# Designing a minibinder against a bacterial RNA-binding protein

A tyrosine stands on one of the target's helices, an aromatic ring with glutamates nearby. Beyond it lie two phenylalanines among smaller nonpolar side chains. This site belongs to an RNA-binding protein from the Bacteroidota/Chlorobiota group, and the sequence may be just one domain of it.

Target: MPKDFKSLQEVLGKEKAFEKVRTAAKEYEVLEKFSEIFPDLKKVADAVKIEKGVLFLKVENSVWKSELKFRQTTIIEKINKKFNEAIVKTIRFI

Starting binder, 86 residues: SRINRKILRAMRMLVAKIKDLKRQIRQVKASGNPDPARLEDLQEDRRYALVLLEAFIDNYEEENPDDPEAQAIAAEFRRALARLRQ

Modelled complex:
Amino acid sequence: MPKDFKSLQEVLGKEKAFEKVRTAAKEYEVLEKFSEIFPDLKKVADAVKIEKGVLFLKVENSVWKSELKFRQTTIIEKINKKFNEAIVKTIRFI
Amino acid sequence: SRINRKILRAMRMLVAKIKDLKRQIRQVKASGNPDPARLEDLQEDRRYALVLLEAFIDNYEEENPDDPEAQAIAAEFRRALARLRQ
Repeated sequence: MPKDFKSLQEVLGKEKAFEKVRTAAKEYEVLEKFSEIFPDLKKVADAVKIEKGVLFLKVENSVWKSELKFRQTTIIEKINKKFNEAIVKTIRFI
Repeated sequence: SRINRKILRAMRMLVAKIKDLKRQIRQVKASGNPDPARLEDLQEDRRYALVLLEAFIDNYEEENPDDPEAQAIAAEFRRALARLRQ
């Protein structure tokens, strides 16, 4: 959670009732930082959304789509390692 | 309930934060030489706060499915969210 949101972090605490809110925040951070994590993909893939652990990547170039399907496990592992949490389980290419 | 009070507090805080961020964004844009990095930082914070506000509104609706007063409050915040996205 960004530094500018410290008061909100106090309100959230560790309440189980807020787990969906915390998940939404983490998923948003993955989407916002995707091009930073994978600079070589900045112009070829767009991280559109995450739903129930499925990352939706929009890839218009068919050669790149095939390449990224082959790299799927590596992409997932790098994201989850950066966030120290199993945020992404699979990738759907659209 | 205690959870409901926390959600309401969070939603109020997020509305105020987004209004403040929009004011800061307007100030940066109105300067004679706006710093692109500063502007992007503010926009990222605004987008983040909007995502959180929506998540809390959803959470409030889920916590109070059969409470018409709570549903009306959630609807007020959803209208505020729509205005803040502009």

Every structure and binding effect here is a computer model's presumably reasonable guess, and none is a measurement. The binder meets the target with helices 1 and 2. Each mutant is made from the best design so far, the parent, and compared with it. Substitutions are always in the binder.

## The charged rim and helix 1

Q: Binder K6 lies against target V11 and F18 and forms a salt bridge with target E15. Is binding preserved in K6I?

A: No, predicted binding is reduced. Isoleucine keeps the nonpolar contacts but cannot pair with E15, so the charged tip probably matters.

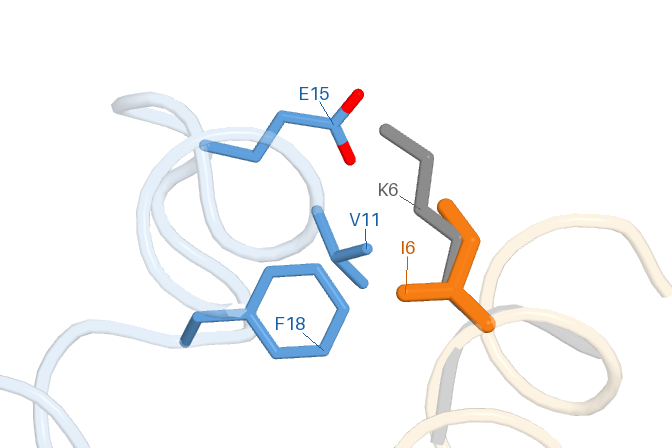
K6I with target V11, E15 and F18; in the close-ups, the old side chain is gray, the new one orange and the target's residues blue. Throughout, dashed lines are the polar contacts of just the one model drawn; the text counts only contacts that most of the models share.

Q: Binder R47 rests on target Y28, hydrogen-bonds to it and pairs with target E32. Should R47F be avoided?

A: Yes, predicted binding drops. Phenylalanine still meets Y28 but makes neither polar interaction. This acidic edge may prefer a polar side chain.

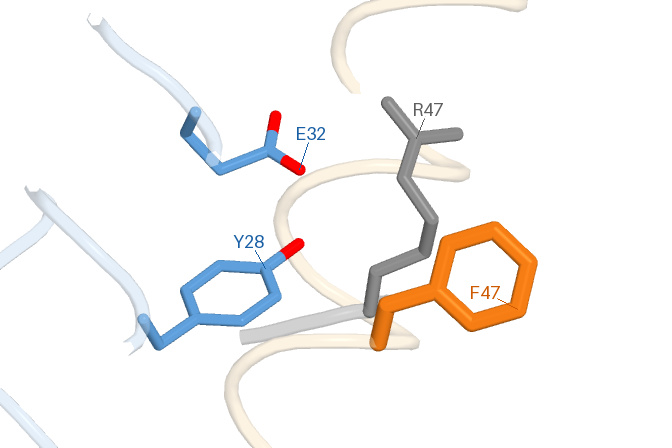
R47F with target Y28 and E32.

Q: Binder L14 touches target F5 and L8. Is the effect of L14V on affinity positive, negative or null?

A: Negative, in the model. Valine reaches only L8, and binder R2 loses its salt bridge with target E15. The shorter side chain probably fills this space less well.

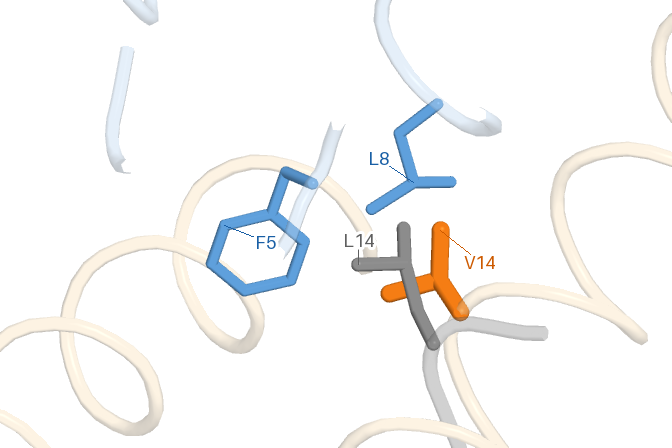
L14V with target F5 and L8.

## Helix 2 and the far end of helix 1

Q: Binder V51, in helix 2, leans on target Y28. Does binding survive V51P?

A: No, predicted binding falls sharply, and the model cannot place the binder reliably. Proline lacks the backbone NH that a helix needs and probably distorts this one.

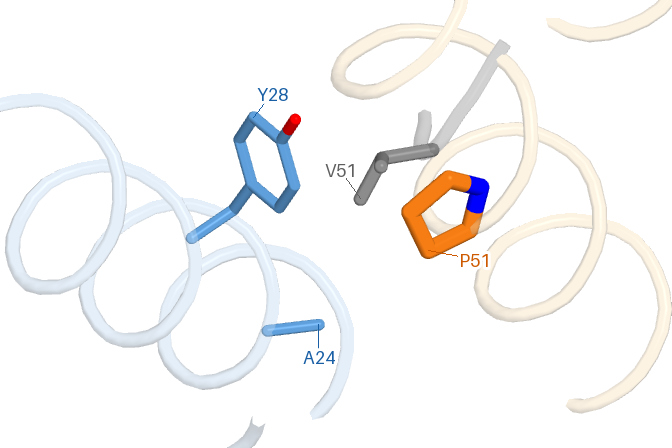
V51P with target A24 and Y28.

Q: Binder D45 touches target F5 and sits near the like charge of target D4, while V51 meets target Y28. Should D45K+V51F be avoided?

A: No, it boosts predicted binding and becomes the parent. K45 forms a salt bridge with D4, as does binder K17, and F51 covers target A24 as well as Y28. Relieved repulsion and broader packing are both plausible causes, but this mutant cannot separate them.

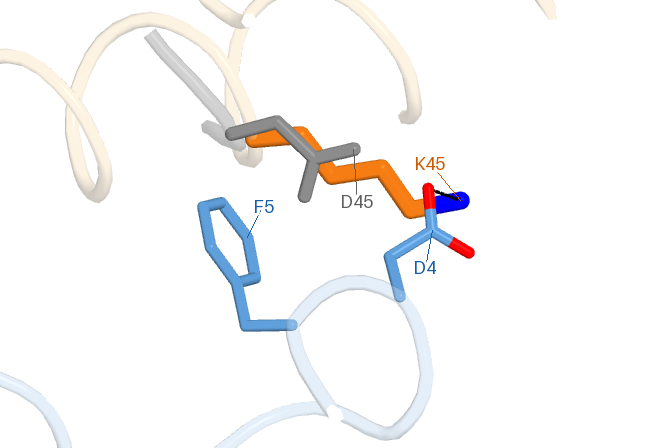
D45K with target D4 and F5.

Q: Binder F51 now spans target A24 and Y28. Is the effect of F51L positive, negative or null?

A: Strongly negative, by prediction. Leucine touches the same residues, so the contacts explain little, although binder Y48 loses target E29. A flat ring may fit this surface better.

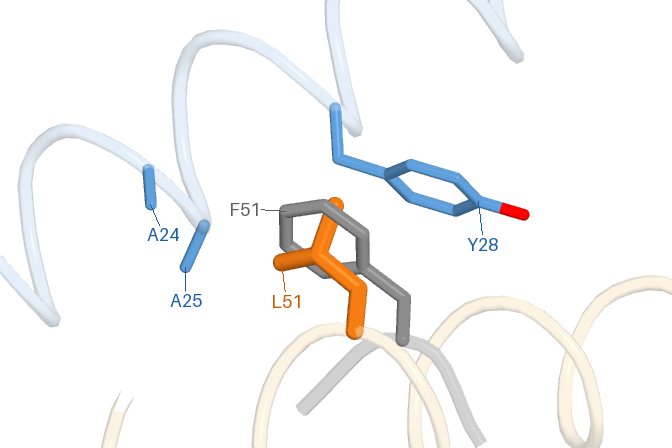
F51L with target A24, A25 and Y28.

Q: Binder V28, in helix 1, has no consistent contact with the target. Is binding preserved in V28I?

A: Yes, it is essentially preserved in the model, and the parent stays. Isoleucine makes no lasting contact either, as expected for a conservative change away from the interface.

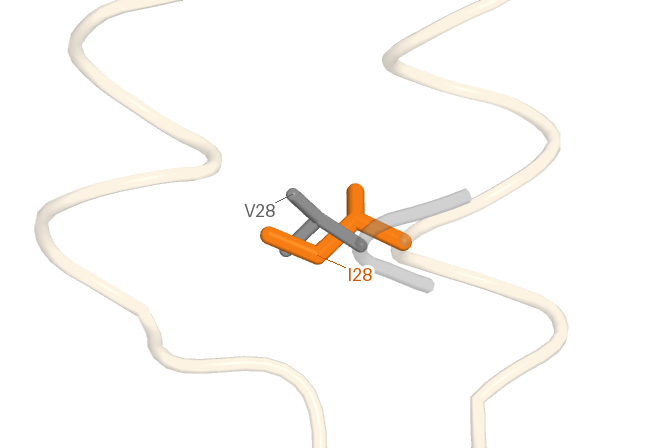
V28I, with no target residue near enough to be drawn.

Q: Binder L52 only grazes target M1, F5, L8, V21 and A25. Should L52A be avoided?

A: Yes, predicted binding drops steeply, and no reliable arrangement of the complex emerges. Leucine may fill a central space or brace the binder's helices, roles that its light contacts would understate.

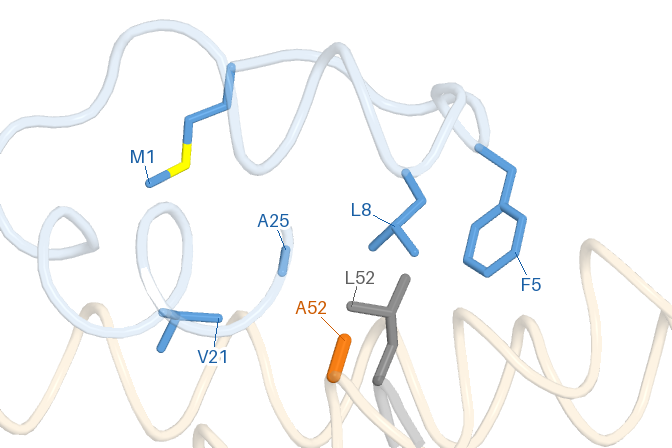
L52A with target M1, F5, L8, V21 and A25.

## The nonpolar face and its acidic neighbors

Q: Binder M13 lies across target S7, L8 and V11. Is the effect of M13A positive, negative or null?

A: Negative, with a large predicted loss. Alanine has no steady partner, and binder R9 loses V11. Methionine's reach probably helps it cover this patch.

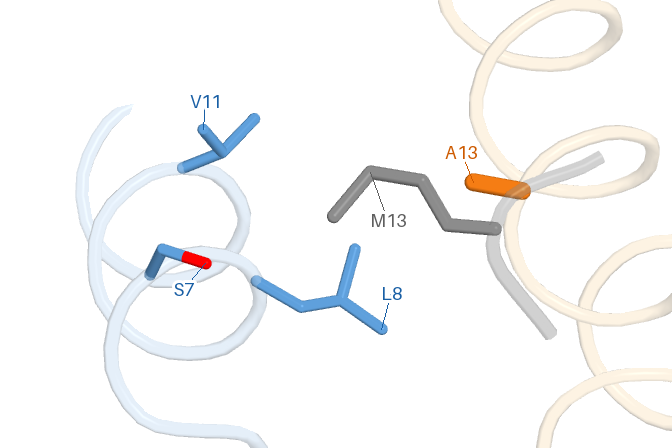
M13A with target S7, L8 and V11.

Q: M13 covers that same patch, and binder Y48 touches target M1, P2, F5, Y28 and E29. Is binding preserved in M13Q+Y48V?

A: No, it is predicted to be greatly reduced, and the binder's placement becomes uncertain. Glutamine is more polar than methionine and valine much smaller than tyrosine, so either or both could be responsible.

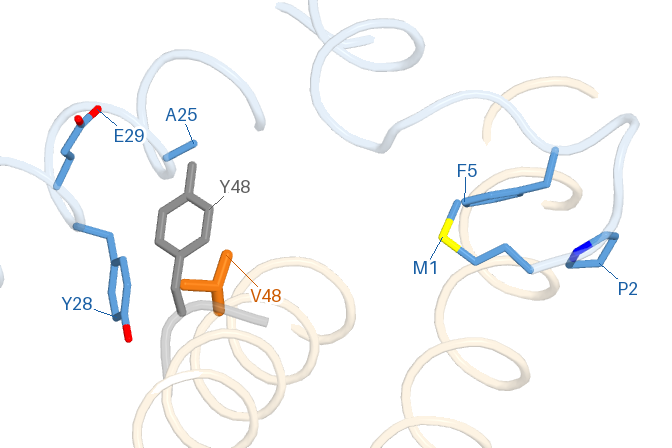
Y48V with target M1, P2, F5, A25, Y28 and E29.

Q: Binder R47 pairs with target E32, and binder F56 contacts target L12, F18 and V21. Should R47K+F56L be avoided?

A: Not necessarily; it is predicted to be neutral, and the parent stays. K47 loses the salt bridge and just brushes target Y28, while L56 keeps only V21. Binder L52 now meets target L8, and binder N59 hydrogen-bonds to the backbone of target A17, which may compensate.

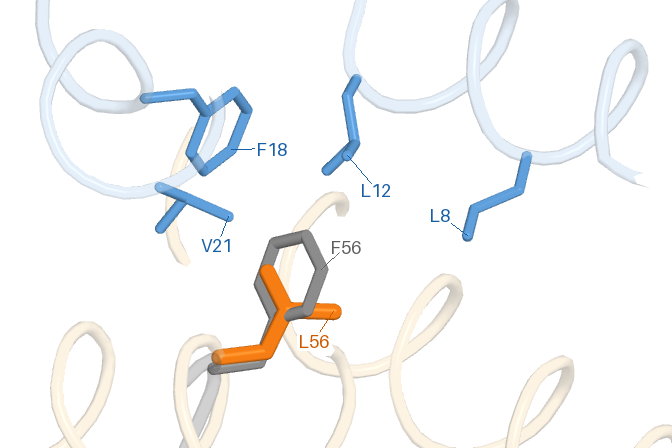
F56L with target L8, L12, F18 and V21.

Q: Binder K17 pairs with target D4 and touches target F5. Is the effect of K17E positive, negative or null?

A: The computed effect is strongly negative. Glutamate only skims target K3, F5 and L8, and binder R2 and I3 lose their hold on target E15. Putting an acid near D4 probably replaces attraction with repulsion.

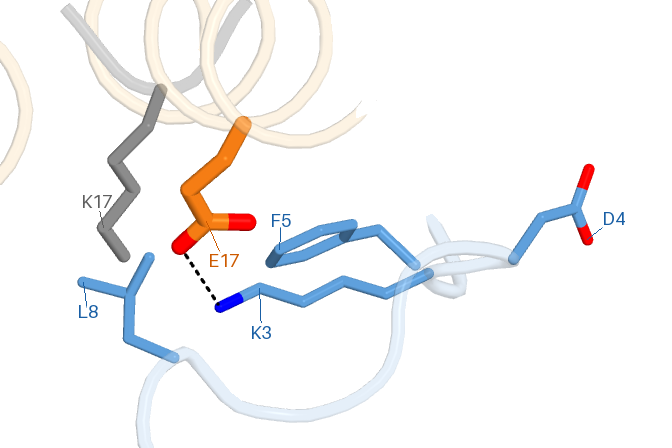
K17E with target K3, D4, F5 and L8.

Q: In this parent, binder K6 pairs with target E15, touches target F18 and hydrogen-bonds to the backbone of target V11. Is binding preserved in K6I here?

A: No, the predicted loss is large. Isoleucine retains only F18. With a backbone hydrogen bond also at stake, the lysine tip may matter more than before.

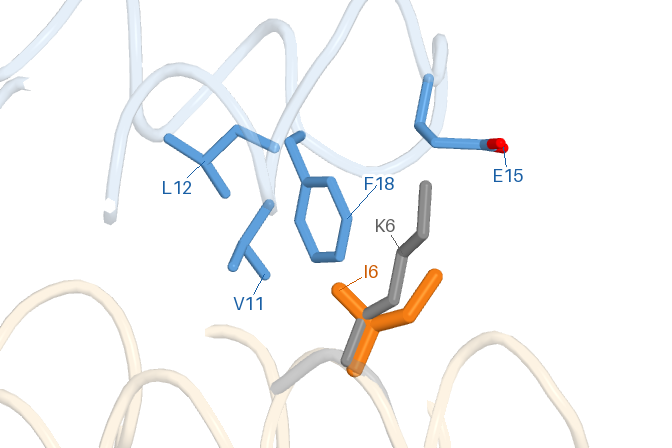
K6I with target V11, L12, E15 and F18.

Q: Binder N59 rests against target V21. Should N59L be avoided?

A: No, predicted binding improves, and this mutant becomes the parent. Leucine keeps V21 and adds target F18. Asparagine's hydrogen bond to the target A17 backbone appears only in some designs, and nonpolar packing seems to serve this spot better.

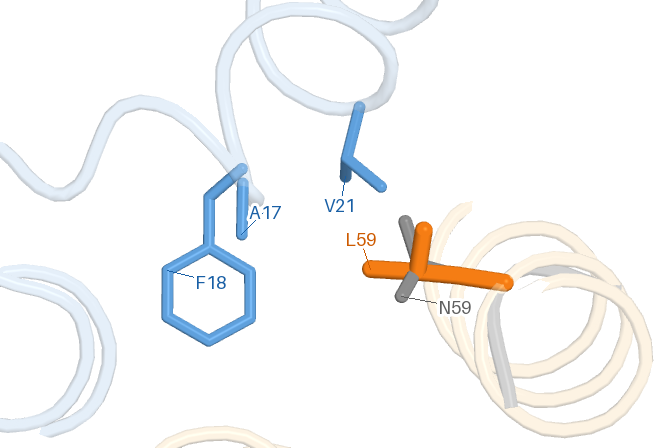
N59L with target A17, F18 and V21.

## Around the target's aromatic rings

Q: Binder Y48 spans target M1, P2, F5, A25, Y28 and E29, while F56 meets target L12, F18 and V21. Is the effect of Y48E+F56T positive, negative or null?

A: Heavily negative in the prediction, which yields no trustworthy complex. Both rings give way to smaller polar groups, and E48 may repel E29, but neither substitution can be blamed alone.

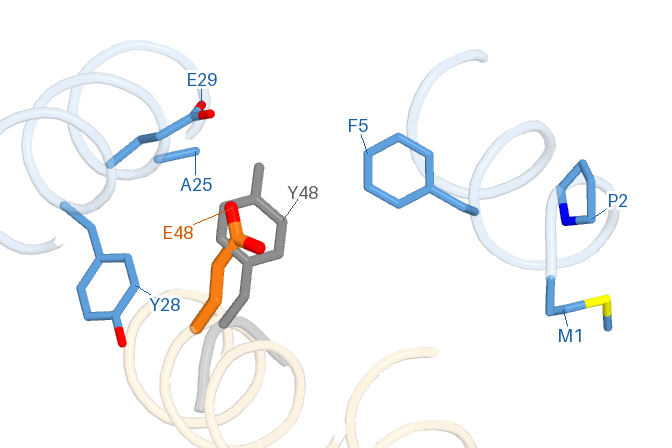
Y48E with target M1, P2, F5, A25, Y28 and E29.

Q: Binder L14 touches target F5 and L8, and K17 also lies against F5. Does binding survive L14K+K17R?

A: No, predicted binding is much weaker. R17 forms a salt bridge with target D4, but K14 finds no stable contact. Losing leucine is the likelier cause, given L14V, though the pair leaves this open.

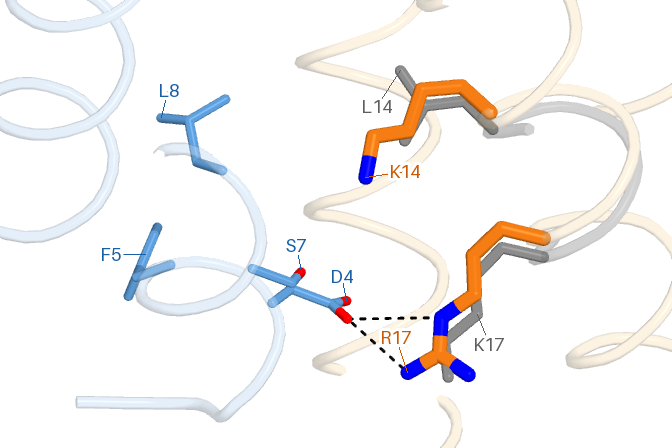
L14K+K17R with target D4, F5, S7 and L8.

Q: Binder K6 engages target V11, E15 and F18, and Y48 reaches from the target's N-terminus to Y28 and E29. Should K6E+Y48R be avoided?

A: Yes, predicted binding plunges. E6 merely grazes F18 and presumably repels E15. R48 keeps Y28 and pairs with E29 but loses target M1, P2, F5 and A25. Either change could outweigh the new salt bridge.

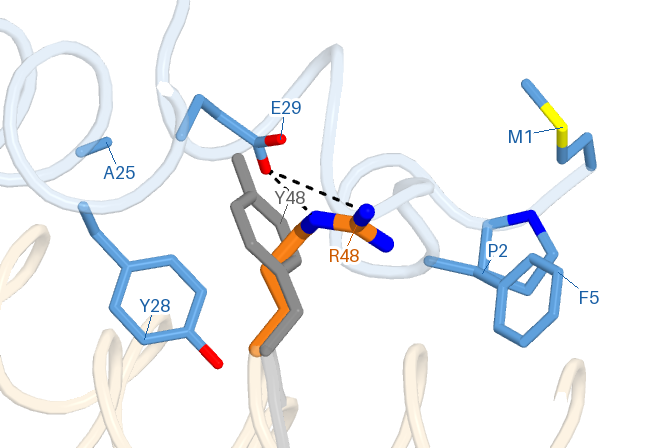
Y48R with target M1, P2, F5, A25, Y28 and E29.

Q: Binder I3 nestles against target E15, A17 and F18. Is the effect of I3F positive, negative or null?

A: Negative, by a wide predicted margin. The ring keeps A17 and F18 but loses E15, and binder K6 loses its hydrogen bond to the target V11 backbone. The added bulk may shift helix 1.

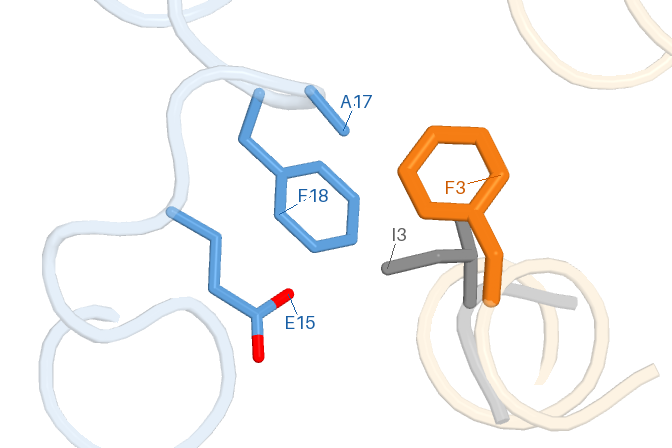
I3F with target E15, A17 and F18.

Q: Binder M13 covers target S7, L8 and V11, and F51 covers target A24 and Y28. Is binding preserved in M13G+F51V?

A: No, predicted binding is reduced. Glycine makes no lasting contact and valine keeps only Y28, so lost packing is the likely cause. The contacts do not explain why this drop is milder than that of M13A or F51L in the previous parent.

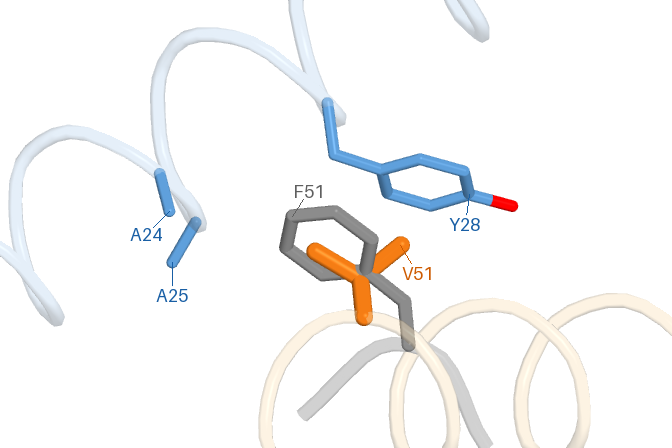
F51V with target A24, A25 and Y28.

## The whole interface

The best design carries D45K+V51F+N59L. It is predicted to bind far better than the starting binder, and its modelled interface is confident.

Final binder: SRINRKILRAMRMLVAKIKDLKRQIRQVKASGNPDPARLEDLQEKRRYALFLLEAFIDLYEEENPDDPEAQAIAAEFRRALARLRQ

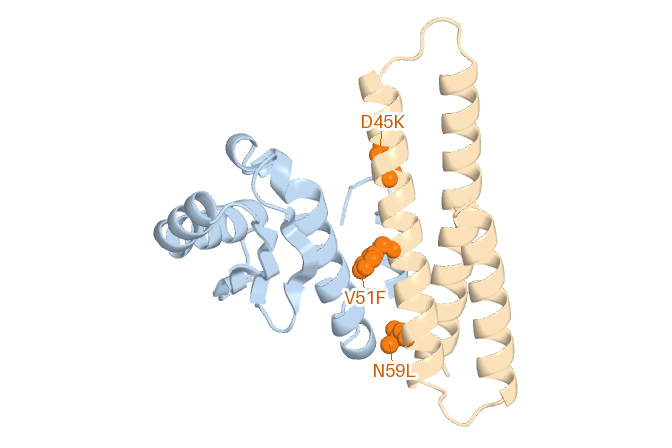
The final complex, with the target pale blue, the binder pale orange and the side chains that differ from the start as orange spheres.

The predictions favor a well-filled nonpolar center. On helix 1, binder M13 and L14 need enough reach to cover target F5, S7, L8 and V11, while isoleucine suits position 3 better than phenylalanine. On helix 2, they favor phenylalanine at 51 against target A24 and Y28, leucine at 52, and leucine at 59 against target F18 and V21. Binder Y48 and F56 also make broad contacts, though both are changed only in double mutants, and leucine is tolerated at 56 alongside K47.

At the rim, the predictions favor positive side chains facing the target's acids: binder K6 at target E15, and binder K17 and K45 near target D4, with K45 supported only together with F51. Position 47 appears to accept arginine or lysine more readily than phenylalanine. They disfavor acids near target D4 or E15, proline within helix 2, and small or polar replacements across the nonpolar face.